Reshaping a minibinder for a DUF2019 domain-containing protein

The binder covers a largely helical surface of its target, a DUF2019 domain-containing protein. Tyrosines, a histidine and a tryptophan lie among polar side chains there, alongside a stretch of leucine, isoleucine and methionine. All structures and outcomes here are computed predictions, untested by experiment.

The target sequence is: MNPRIKEIWMESLKKIETAYRKFEEAAIKHAEATETGNYTQANKSYQVIAKSARYLKETNSIKQLSKLLDSESVGVRIWAATYLLPIFERNAMQILQSIASGNNIHSLTAKMTIDEWEKGTLIL

The starting design, a 65-residue minibinder, is: MKGKSSQQLLTMAISGIIEIINKLKKEGKKEEAILKIRSFVFDVAEKYGNIELAYFLYRMLRKLL

This is the structural model for those sequences.
């Protein structure tokens, strides 16, 4: 492999990993901000989630989020499952339904996401 | 809000009402906080046409008081 081509390929992989890590970190912060009424941080975290997800889609790497479906963070599970619905519907729906069966504020988010997906009105 | 998902719009609304409830609680205005909760829950029920979601939301928000 040409050394310059290898370096470009490795740099692309690093950018994908950076987007994946930013998605995960922002999803954690988003859940915490929602729980505590931190409107500014919730909005800021969402923008990082959306930007990271867009990059992963554009680089055909959105399936990397499937590793986050087992996260200990409810925020990570919700956001990863939400963005995976178009390509891994059964697995993503199972996660959202598990969260929706709970009795916490994130159960509301999961219930709404499921409802909009089933109606075909969920915008990603 | 341009380009925001319904999920984010809900979480922004939820974080906003939690902030208001916490502020009113700190000011000793618990009755006003209850009225804000009822008004918010009514708006959610009307917008989404889902009474079960509204009752669930009411219970969750009341726990802050």
């Amino acid at each position: 492999m040409n050394p310059r081509i290898k370096e470009i390929w490795m740099e692309s992989l690093k950018k994908i990993e950076t987007a994946y890590r930013k998605f995960e970190e922002a999803a954690i912060k988003h859940a915490e901000a929602t729980e505590t009424g931190n409107y500014t941080q919730a909005n800021k975290s969402y923008q990082v989630i959306a930007k990271s997800a867009r990059y992963l889609k554009e680089t055909n790497s959105i399936k990397q989020l499937s590793k986050l479906l087992d996260s200990e963070s409810v925020g990570v599970r919700i956001w990863a499952a939400t963005y995976l619905l178009p390509i891994f519907e059964r697995n993503a729906m199972q996660i959202l339904q598990s969260i929706a069966s709970g009795n916490n504020i994130h159960s509301l988010t999961a219930k709404m996401t499921i409802d909009e997906w089933e109606k075909g009105t969920l915008i990603l | 809000m341009k380009g925001k998902s319904s999920q984010q719009l809900l979480t922004m609304a939820i974080s906003g009402i939690i902030e208001i409830i916490n502020k009113l609680k700190k000011e000793g205005k618990k009755e006003e906080a209850i009225l804000k909760i009822r008004s918010f829950v009514f708006d959610v029920a009307e917008k989404y046409g889902n009474i079960e979601l509204a009752y669930f939301l009411y219970r969750m928000l009341r726990k802050l008081l």

Initially, the binder's first helix supplies most of the contacts, while its second and third helices reach the target around Met112 and Leu108. Each variant makes substitutions in the running best, at first the starting design, and is compared with it. Only improvements are carried forward.

How does Q8N/T11A, in the first helix, affect the bound state? Its predicted stability is about the same. Asn8 keeps glutamine's hydrogen bond to target His30 and contact with Tyr46, and adds a bond to Asn43. Ala11 gives up threonine's bond to target His30 and rests against Thr34. The binder shifts, and gains may offset losses.

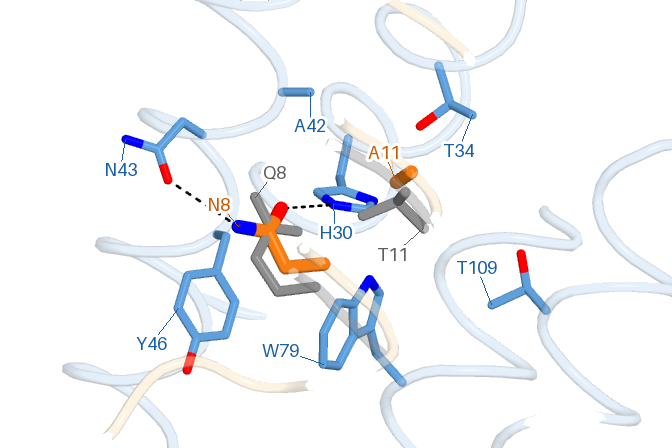
Q8N/T11A near target His30, Thr34, Asn43 and Tyr46, with old side chains gray, new ones orange and target residues blue. Only one of the repeated predictions is pictured each time, with dashes for its possible hydrogen bonds; some don't hold up in repeat predictions, and the text doesn't count them.

Does G16K/E19S, farther along that helix, favor or disfavor binding? It strongly favors predicted binding, and both substitutions are kept. Gly16 and Glu19 only graze the target, whereas Lys16 lies against its Tyr39, and Ser19 against Gly37 and Tyr39. Binder Ser15 and Ile18 also gain contacts. Lysine's long hydrocarbon stem may cover the ring, and removing glutamate may ease a close approach, but the effects cannot be separated.

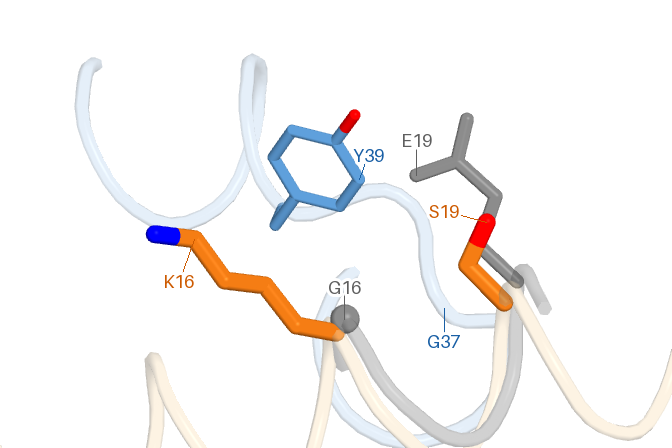
G16K/E19S beside target Gly37 and Tyr39.

Does G3L/Q8N raise binding? It doesn't; it lowers predicted binding. In the binder's opening loop, Leu3 reaches target Ala50, where glycine has no lasting contact. Asn8 stays against target Tyr46 but trades glutamine's hydrogen bond to His30 for one to Asn43. An added contact need not make a better design.

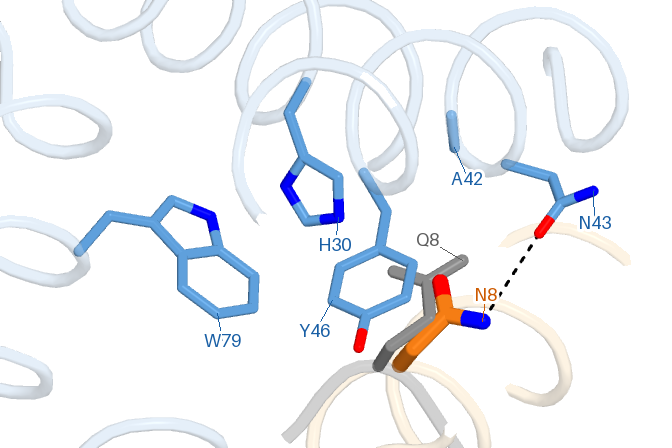
Q8N among target His30, Asn43 and Tyr46.

Does binding rise after Q8I/S19L? No, it is predicted to fall sharply. Gln8's hydrogen bond to target His30 is impossible for isoleucine, and leucine brings more bulk than Ser19 to target Gly37 and Tyr39. The variant cannot be placed reliably on the target, so there are no new contacts to explain the fall.

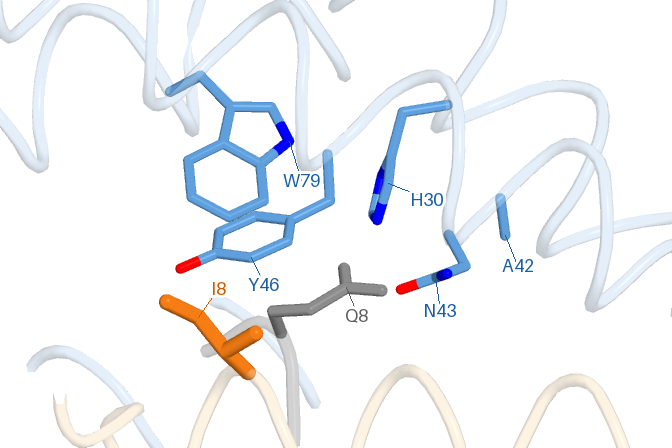
Q8I with target His30, Asn43 and Tyr46.

What does Q8N alone do to the bound state? The modelled complex is destabilized. Asn8 still touches target Tyr46 but loses the hydrogen bond to His30, and the backbone of binder Ser5 loses its bond to target Tyr46. Asparagine carries the same amide on a chain one carbon shorter, so glutamine's reach probably matters.

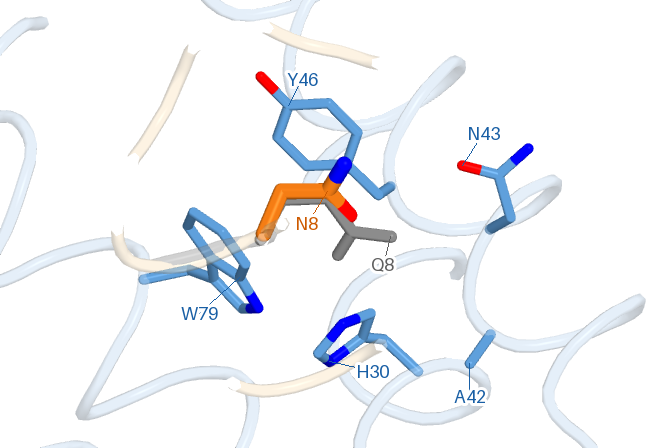
Q8N beside target His30, Tyr46 and Trp79.

Is binding favored or disfavored by S5I/T11L? It is disfavored in the prediction. Ile5 loses serine's backbone bond to target Tyr46 and only brushes Glu116. Leu11 exchanges threonine's bond to target His30 for packing against Trp79, Thr109 and Met112. Binder Ser6 and Gln7 lose hydrogen bonds too, suggesting that the larger nonpolar side chains disturb the seating of the helix's start.

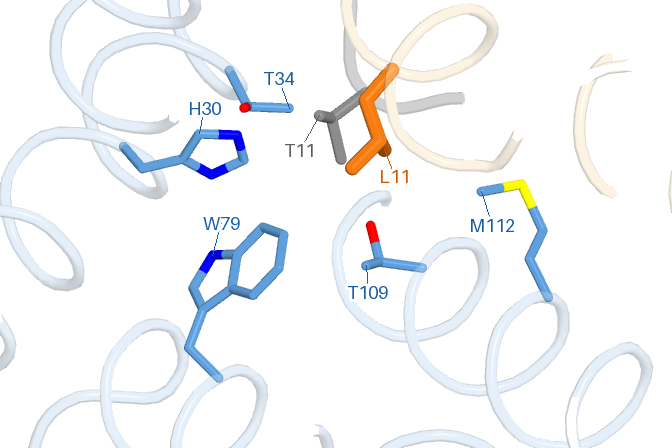
T11L among target His30, Trp79, Thr109 and Met112.

Does Q7Y/Q8V strengthen binding? It doesn't; computed binding weakens. Tyr7 stays against target Trp79 and reaches Leu122 and Glu116, but lacks Gln7's hydrogen bonds to target Thr82 and Thr113. Val8 touches target Tyr46 yet cannot bond to His30, and binder Thr11 loses its bond to that histidine as well. The new contacts apparently fail to repay these losses.

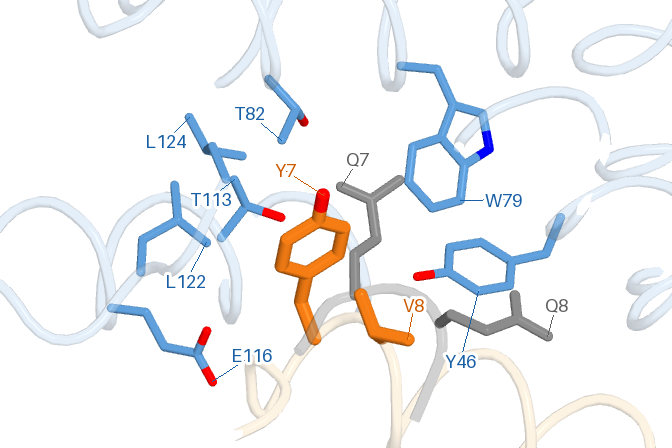
Q7Y/Q8V with target Tyr46, Trp79, Thr82 and Leu122.

Does binding increase with K4Y/S19H? Yes, predicted binding rises, and this becomes the running best. Lys4 in the opening loop hardly meets the target, while Tyr4 lies against its Tyr46 and hydrogen-bonds to Asn43 and Gln47. His19 retains serine's contacts with target Gly37 and Tyr39. Tyrosine's ring and hydroxyl seem suited to this mixed surface, although histidine may contribute too.

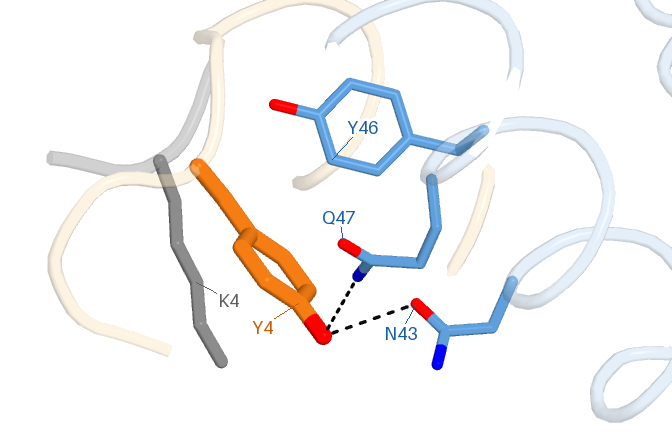
K4Y beside target Asn43, Tyr46 and Gln47.

How does the bound state respond to F56D/M60E, in the third helix? It is essentially unaltered in predicted stability. Phe56 spreads across target Asn103, Ser107, Leu108 and Lys111, whereas Asp56 touches Leu108 and forms a salt bridge with Lys111. Glu60 keeps methionine's contacts with target Asn103 and Asn104 and adds Leu108, while binder Arg59 gains a hydrogen bond to target Asn103. Polar gains may balance the lost ring.

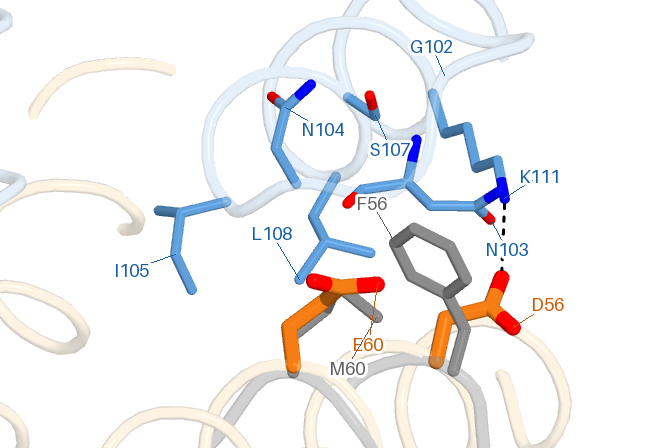
F56D/M60E near target Asn103, Asn104, Leu108 and Lys111.

Does I18E/H19Y help or hinder binding? It greatly hinders predicted binding. Beforehand, Ile18 rests against target Glu35 and Gly37, and His19 against Gly37 and Tyr39; afterward, no dependable bound arrangement emerges. A negative charge beside target Glu35 could be repelled, but that is conjecture, and the larger ring at binder position 19 could also matter.

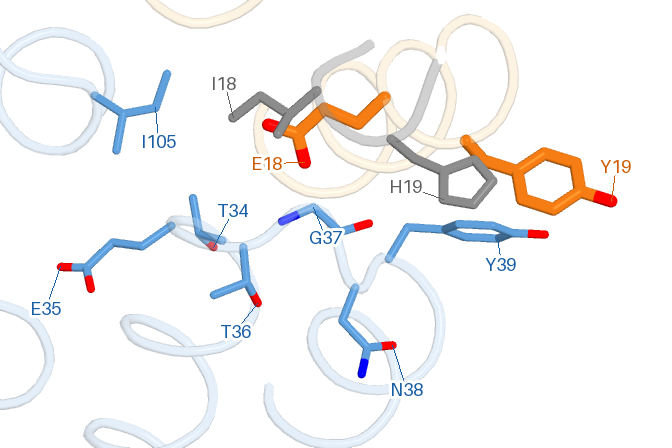
I18E/H19Y with target Glu35, Gly37 and Tyr39.

Does Q7I raise binding? It does in the prediction, and Ile7 is carried forward. Gln7 touches target Trp79 and Thr109 and hydrogen-bonds to Thr82, while isoleucine simply nestles against Trp79 and Thr82. A compact nonpolar side chain probably suits this spot because it covers the tryptophan without the cost of taking an amide out of water.

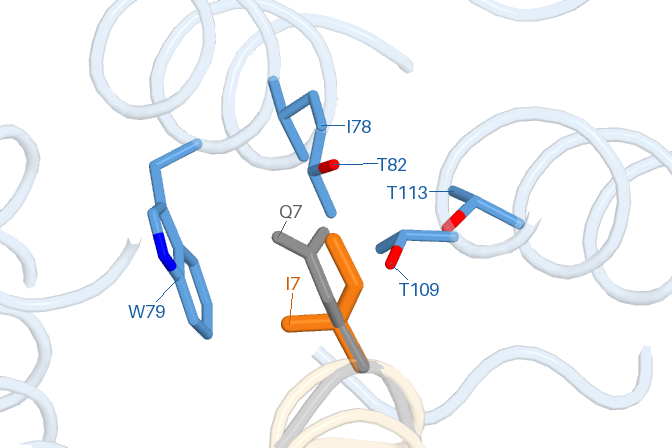
Q7I beside target Trp79, Thr82 and Thr109.

Does binding rise after S6R? No, it is expected to fall. At the start of the first helix, Ser6 hydrogen-bonds to target Glu116 and the backbone of Ile123. Arg6 makes a salt bridge with target Glu116 but loses the links to Ile123, and binder Ile7 leaves target Trp79 and Thr82 for Met112. Arginine seems too large for serine's close fit.

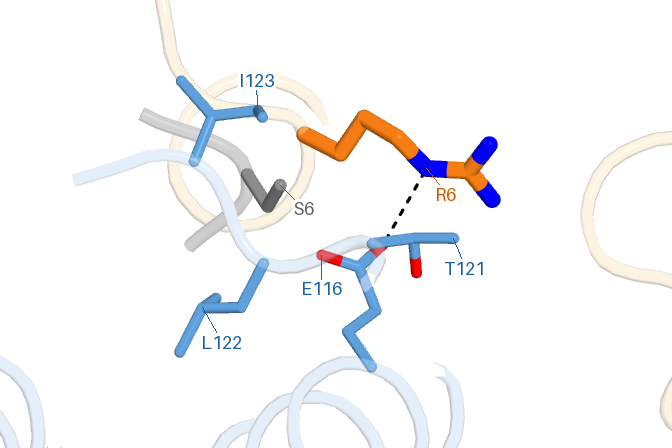
S6R near target Glu116, Leu122 and Ile123.

What is the impact of L57A/M60E on the bound state? The modelled complex is greatly stabilized, and both third-helix substitutions join the running best. Ala57 touches target Leu108 as leucine does, and Glu60 keeps methionine's partners, target Asn103 and Asn104, so local contacts do not explain the gain. Far away, binder Tyr4 releases target Asn43, Tyr46 and Gln47, while binder Ser5 gains a hydrogen bond to target Tyr46 and contact with Ile123, and binder Ser6 bonds to the backbone of target Thr121. The binder may be settling differently as a whole.

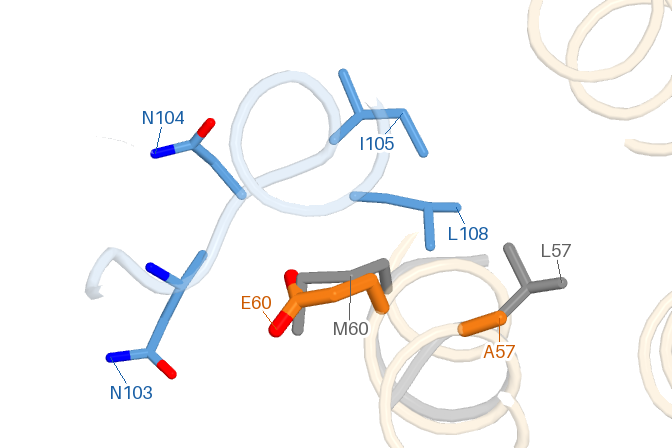
L57A/M60E with target Asn103, Asn104 and Leu108.

Does S6L favor or disfavor binding? It disfavors predicted binding. Ser6's hydrogen bonds to target Glu116 and the backbones of Thr121 and Ile123 give way to simple contact between leucine and Thr121. Binder Ile7 also loses its backbone bond to target Ile123. As with arginine, the likely problem is replacing a small hydroxyl-bearing residue with a bulky one.

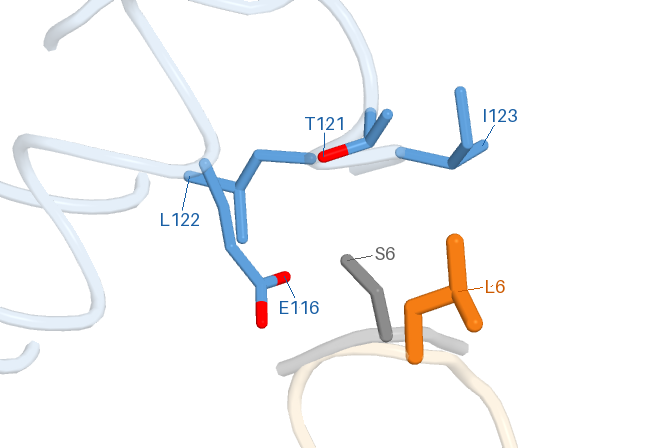
S6L beside target Glu116, Thr121 and Ile123.

Does M12Q/K16N strengthen binding? It doesn't; computed binding is about flat. Midway along the first helix, Met12 lies against target Asn43 and Lys16 against target Tyr39, and their replacements only skim those partners. Contacts in the opening loop also rearrange. Close packing at these positions appears dispensable here, unless that rearrangement compensates.

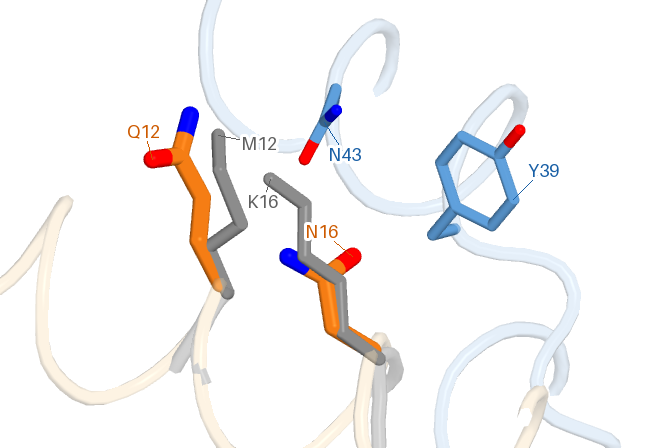
M12Q/K16N near target Tyr39 and Asn43.

Does binding increase with I7F? No, it stays roughly level in the prediction. Phe7 preserves isoleucine's contacts with target Trp79, Thr82, Leu122 and Leu124 and its backbone bond to Ile123. It also reaches target Thr113, while binder Thr11 loses contact with target Trp79. The site seems to accept a larger nonpolar group without rewarding it.

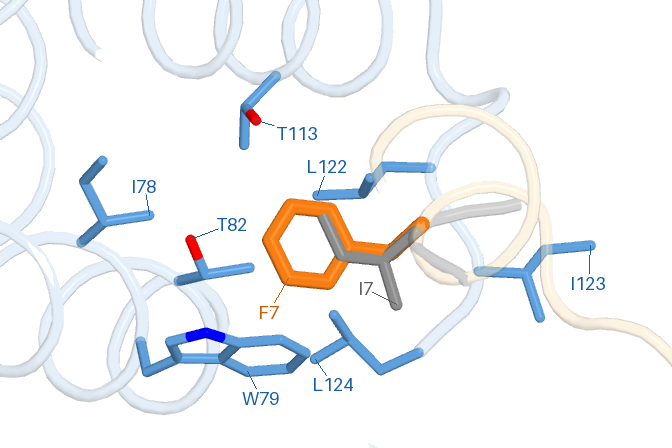
I7F among target Trp79, Thr82, Thr113, Leu122 and Leu124.

How does S15D affect the bound state? Its computed stability hardly changes. Ser15, in the first helix, sits against target Thr34 and Tyr39. Aspartate keeps both, adding a hydrogen bond to Thr34 and contact with Ala42, while binder Gln8 loses its bond to target Asn43. That loss, or the cost of partly burying a charge, may cancel the gain.

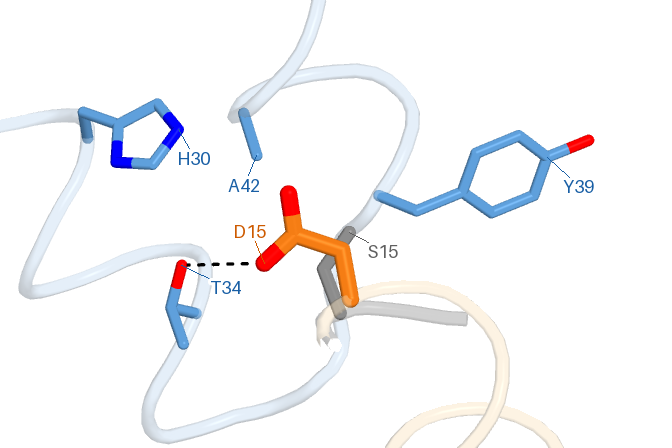
S15D beside target Thr34, Tyr39 and Ala42.

Is binding favored or disfavored by I7E/Q8N? It is heavily disfavored in the prediction. Ile7 sits among target Trp79, Leu122 and Leu124, and Gln8 meets target Asn43 and Tyr46. Neither replacement holds a lasting contact, and the binder lies differently on the target. A charge probably suits that nonpolar site poorly, though Q8N is also unfavorable alone in an earlier design.

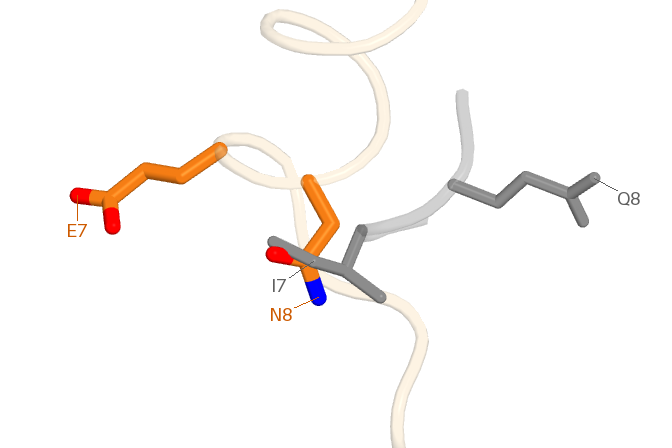
I7E/Q8N, with the old binder laid onto the new pose and no target residue near enough to draw.

Does S6K/F56E raise binding? It doesn't; it lowers predicted binding greatly. Lys6 touches target Glu116 without serine's hydrogen bonds, and binder Ile7 loses its backbone link to target Ile123. Glu56 forms a salt bridge with target Lys111 but gives up phenylalanine's contacts with Asn103, Ser107 and Leu108. The result echoes the other Ser6 replacements, although both substitutions may contribute.

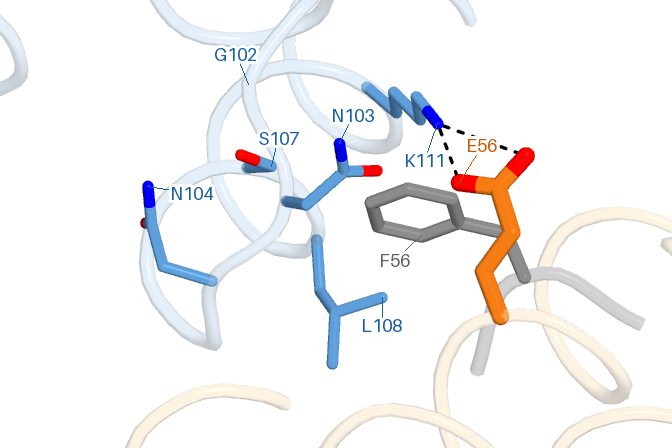
F56E near target Asn103, Ser107, Leu108 and Lys111.

The overall best is the design reached with L57A/M60E, which differs from the start by K4Y/Q7I/G16K/E19H/L57A/M60E. It is predicted to bind far better than the starting design, and its interface is modelled with confidence.

Its sequence is: MKGYSSIQLLTMAISKIIHIINKLKKEGKKEEAILKIRSFVFDVAEKYGNIELAYFAYRELRKLL

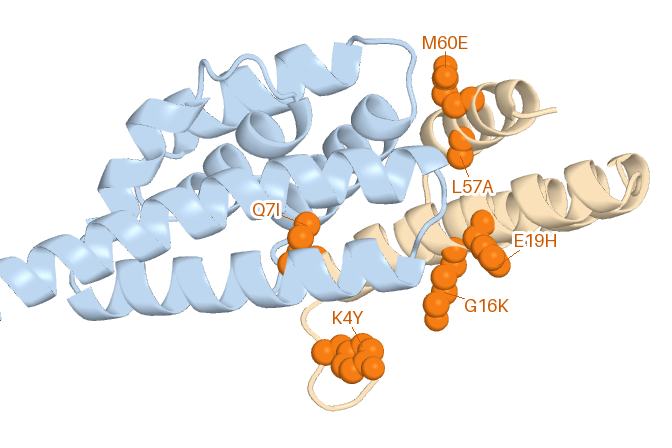
The whole final complex, with the target pale blue, the binder pale orange and side chains that differ from the start as orange spheres.

The predictions favor a binder whose first helix begins snugly against the target's C-terminal loop. Binder position 6 does best as a small serine, bonding to target Glu116 and the backbones of Thr121 and Ile123. Position 7 suits a nonpolar isoleucine or phenylalanine against target Trp79, Thr82, Leu122 and Leu124, and position 8 favors glutamine's reach beside target Asn43 and Tyr46.

Farther along, the favored design places Ile18 and His19 around target Gly37, with His19 and Lys16 against target Tyr39, while binder positions 12, 15 and 16 tolerate the polar alternatives tried. The second helix covers target Met112. In the third, Phe56 covers target Leu108 and Lys111, and Ala57 with Glu60 is favored as a pair.

The predictions argue against bulky residues at position 6 and shorter side chains at position 8. Less certainly, because the substitutions come in pairs, they also discourage glutamate at position 7 or 18 and larger nonpolar residues at positions 5 and 11. None of the variants that add a salt bridge improves predicted binding, so preserving close packing and backbone hydrogen bonds appears to count for more than pairing charges.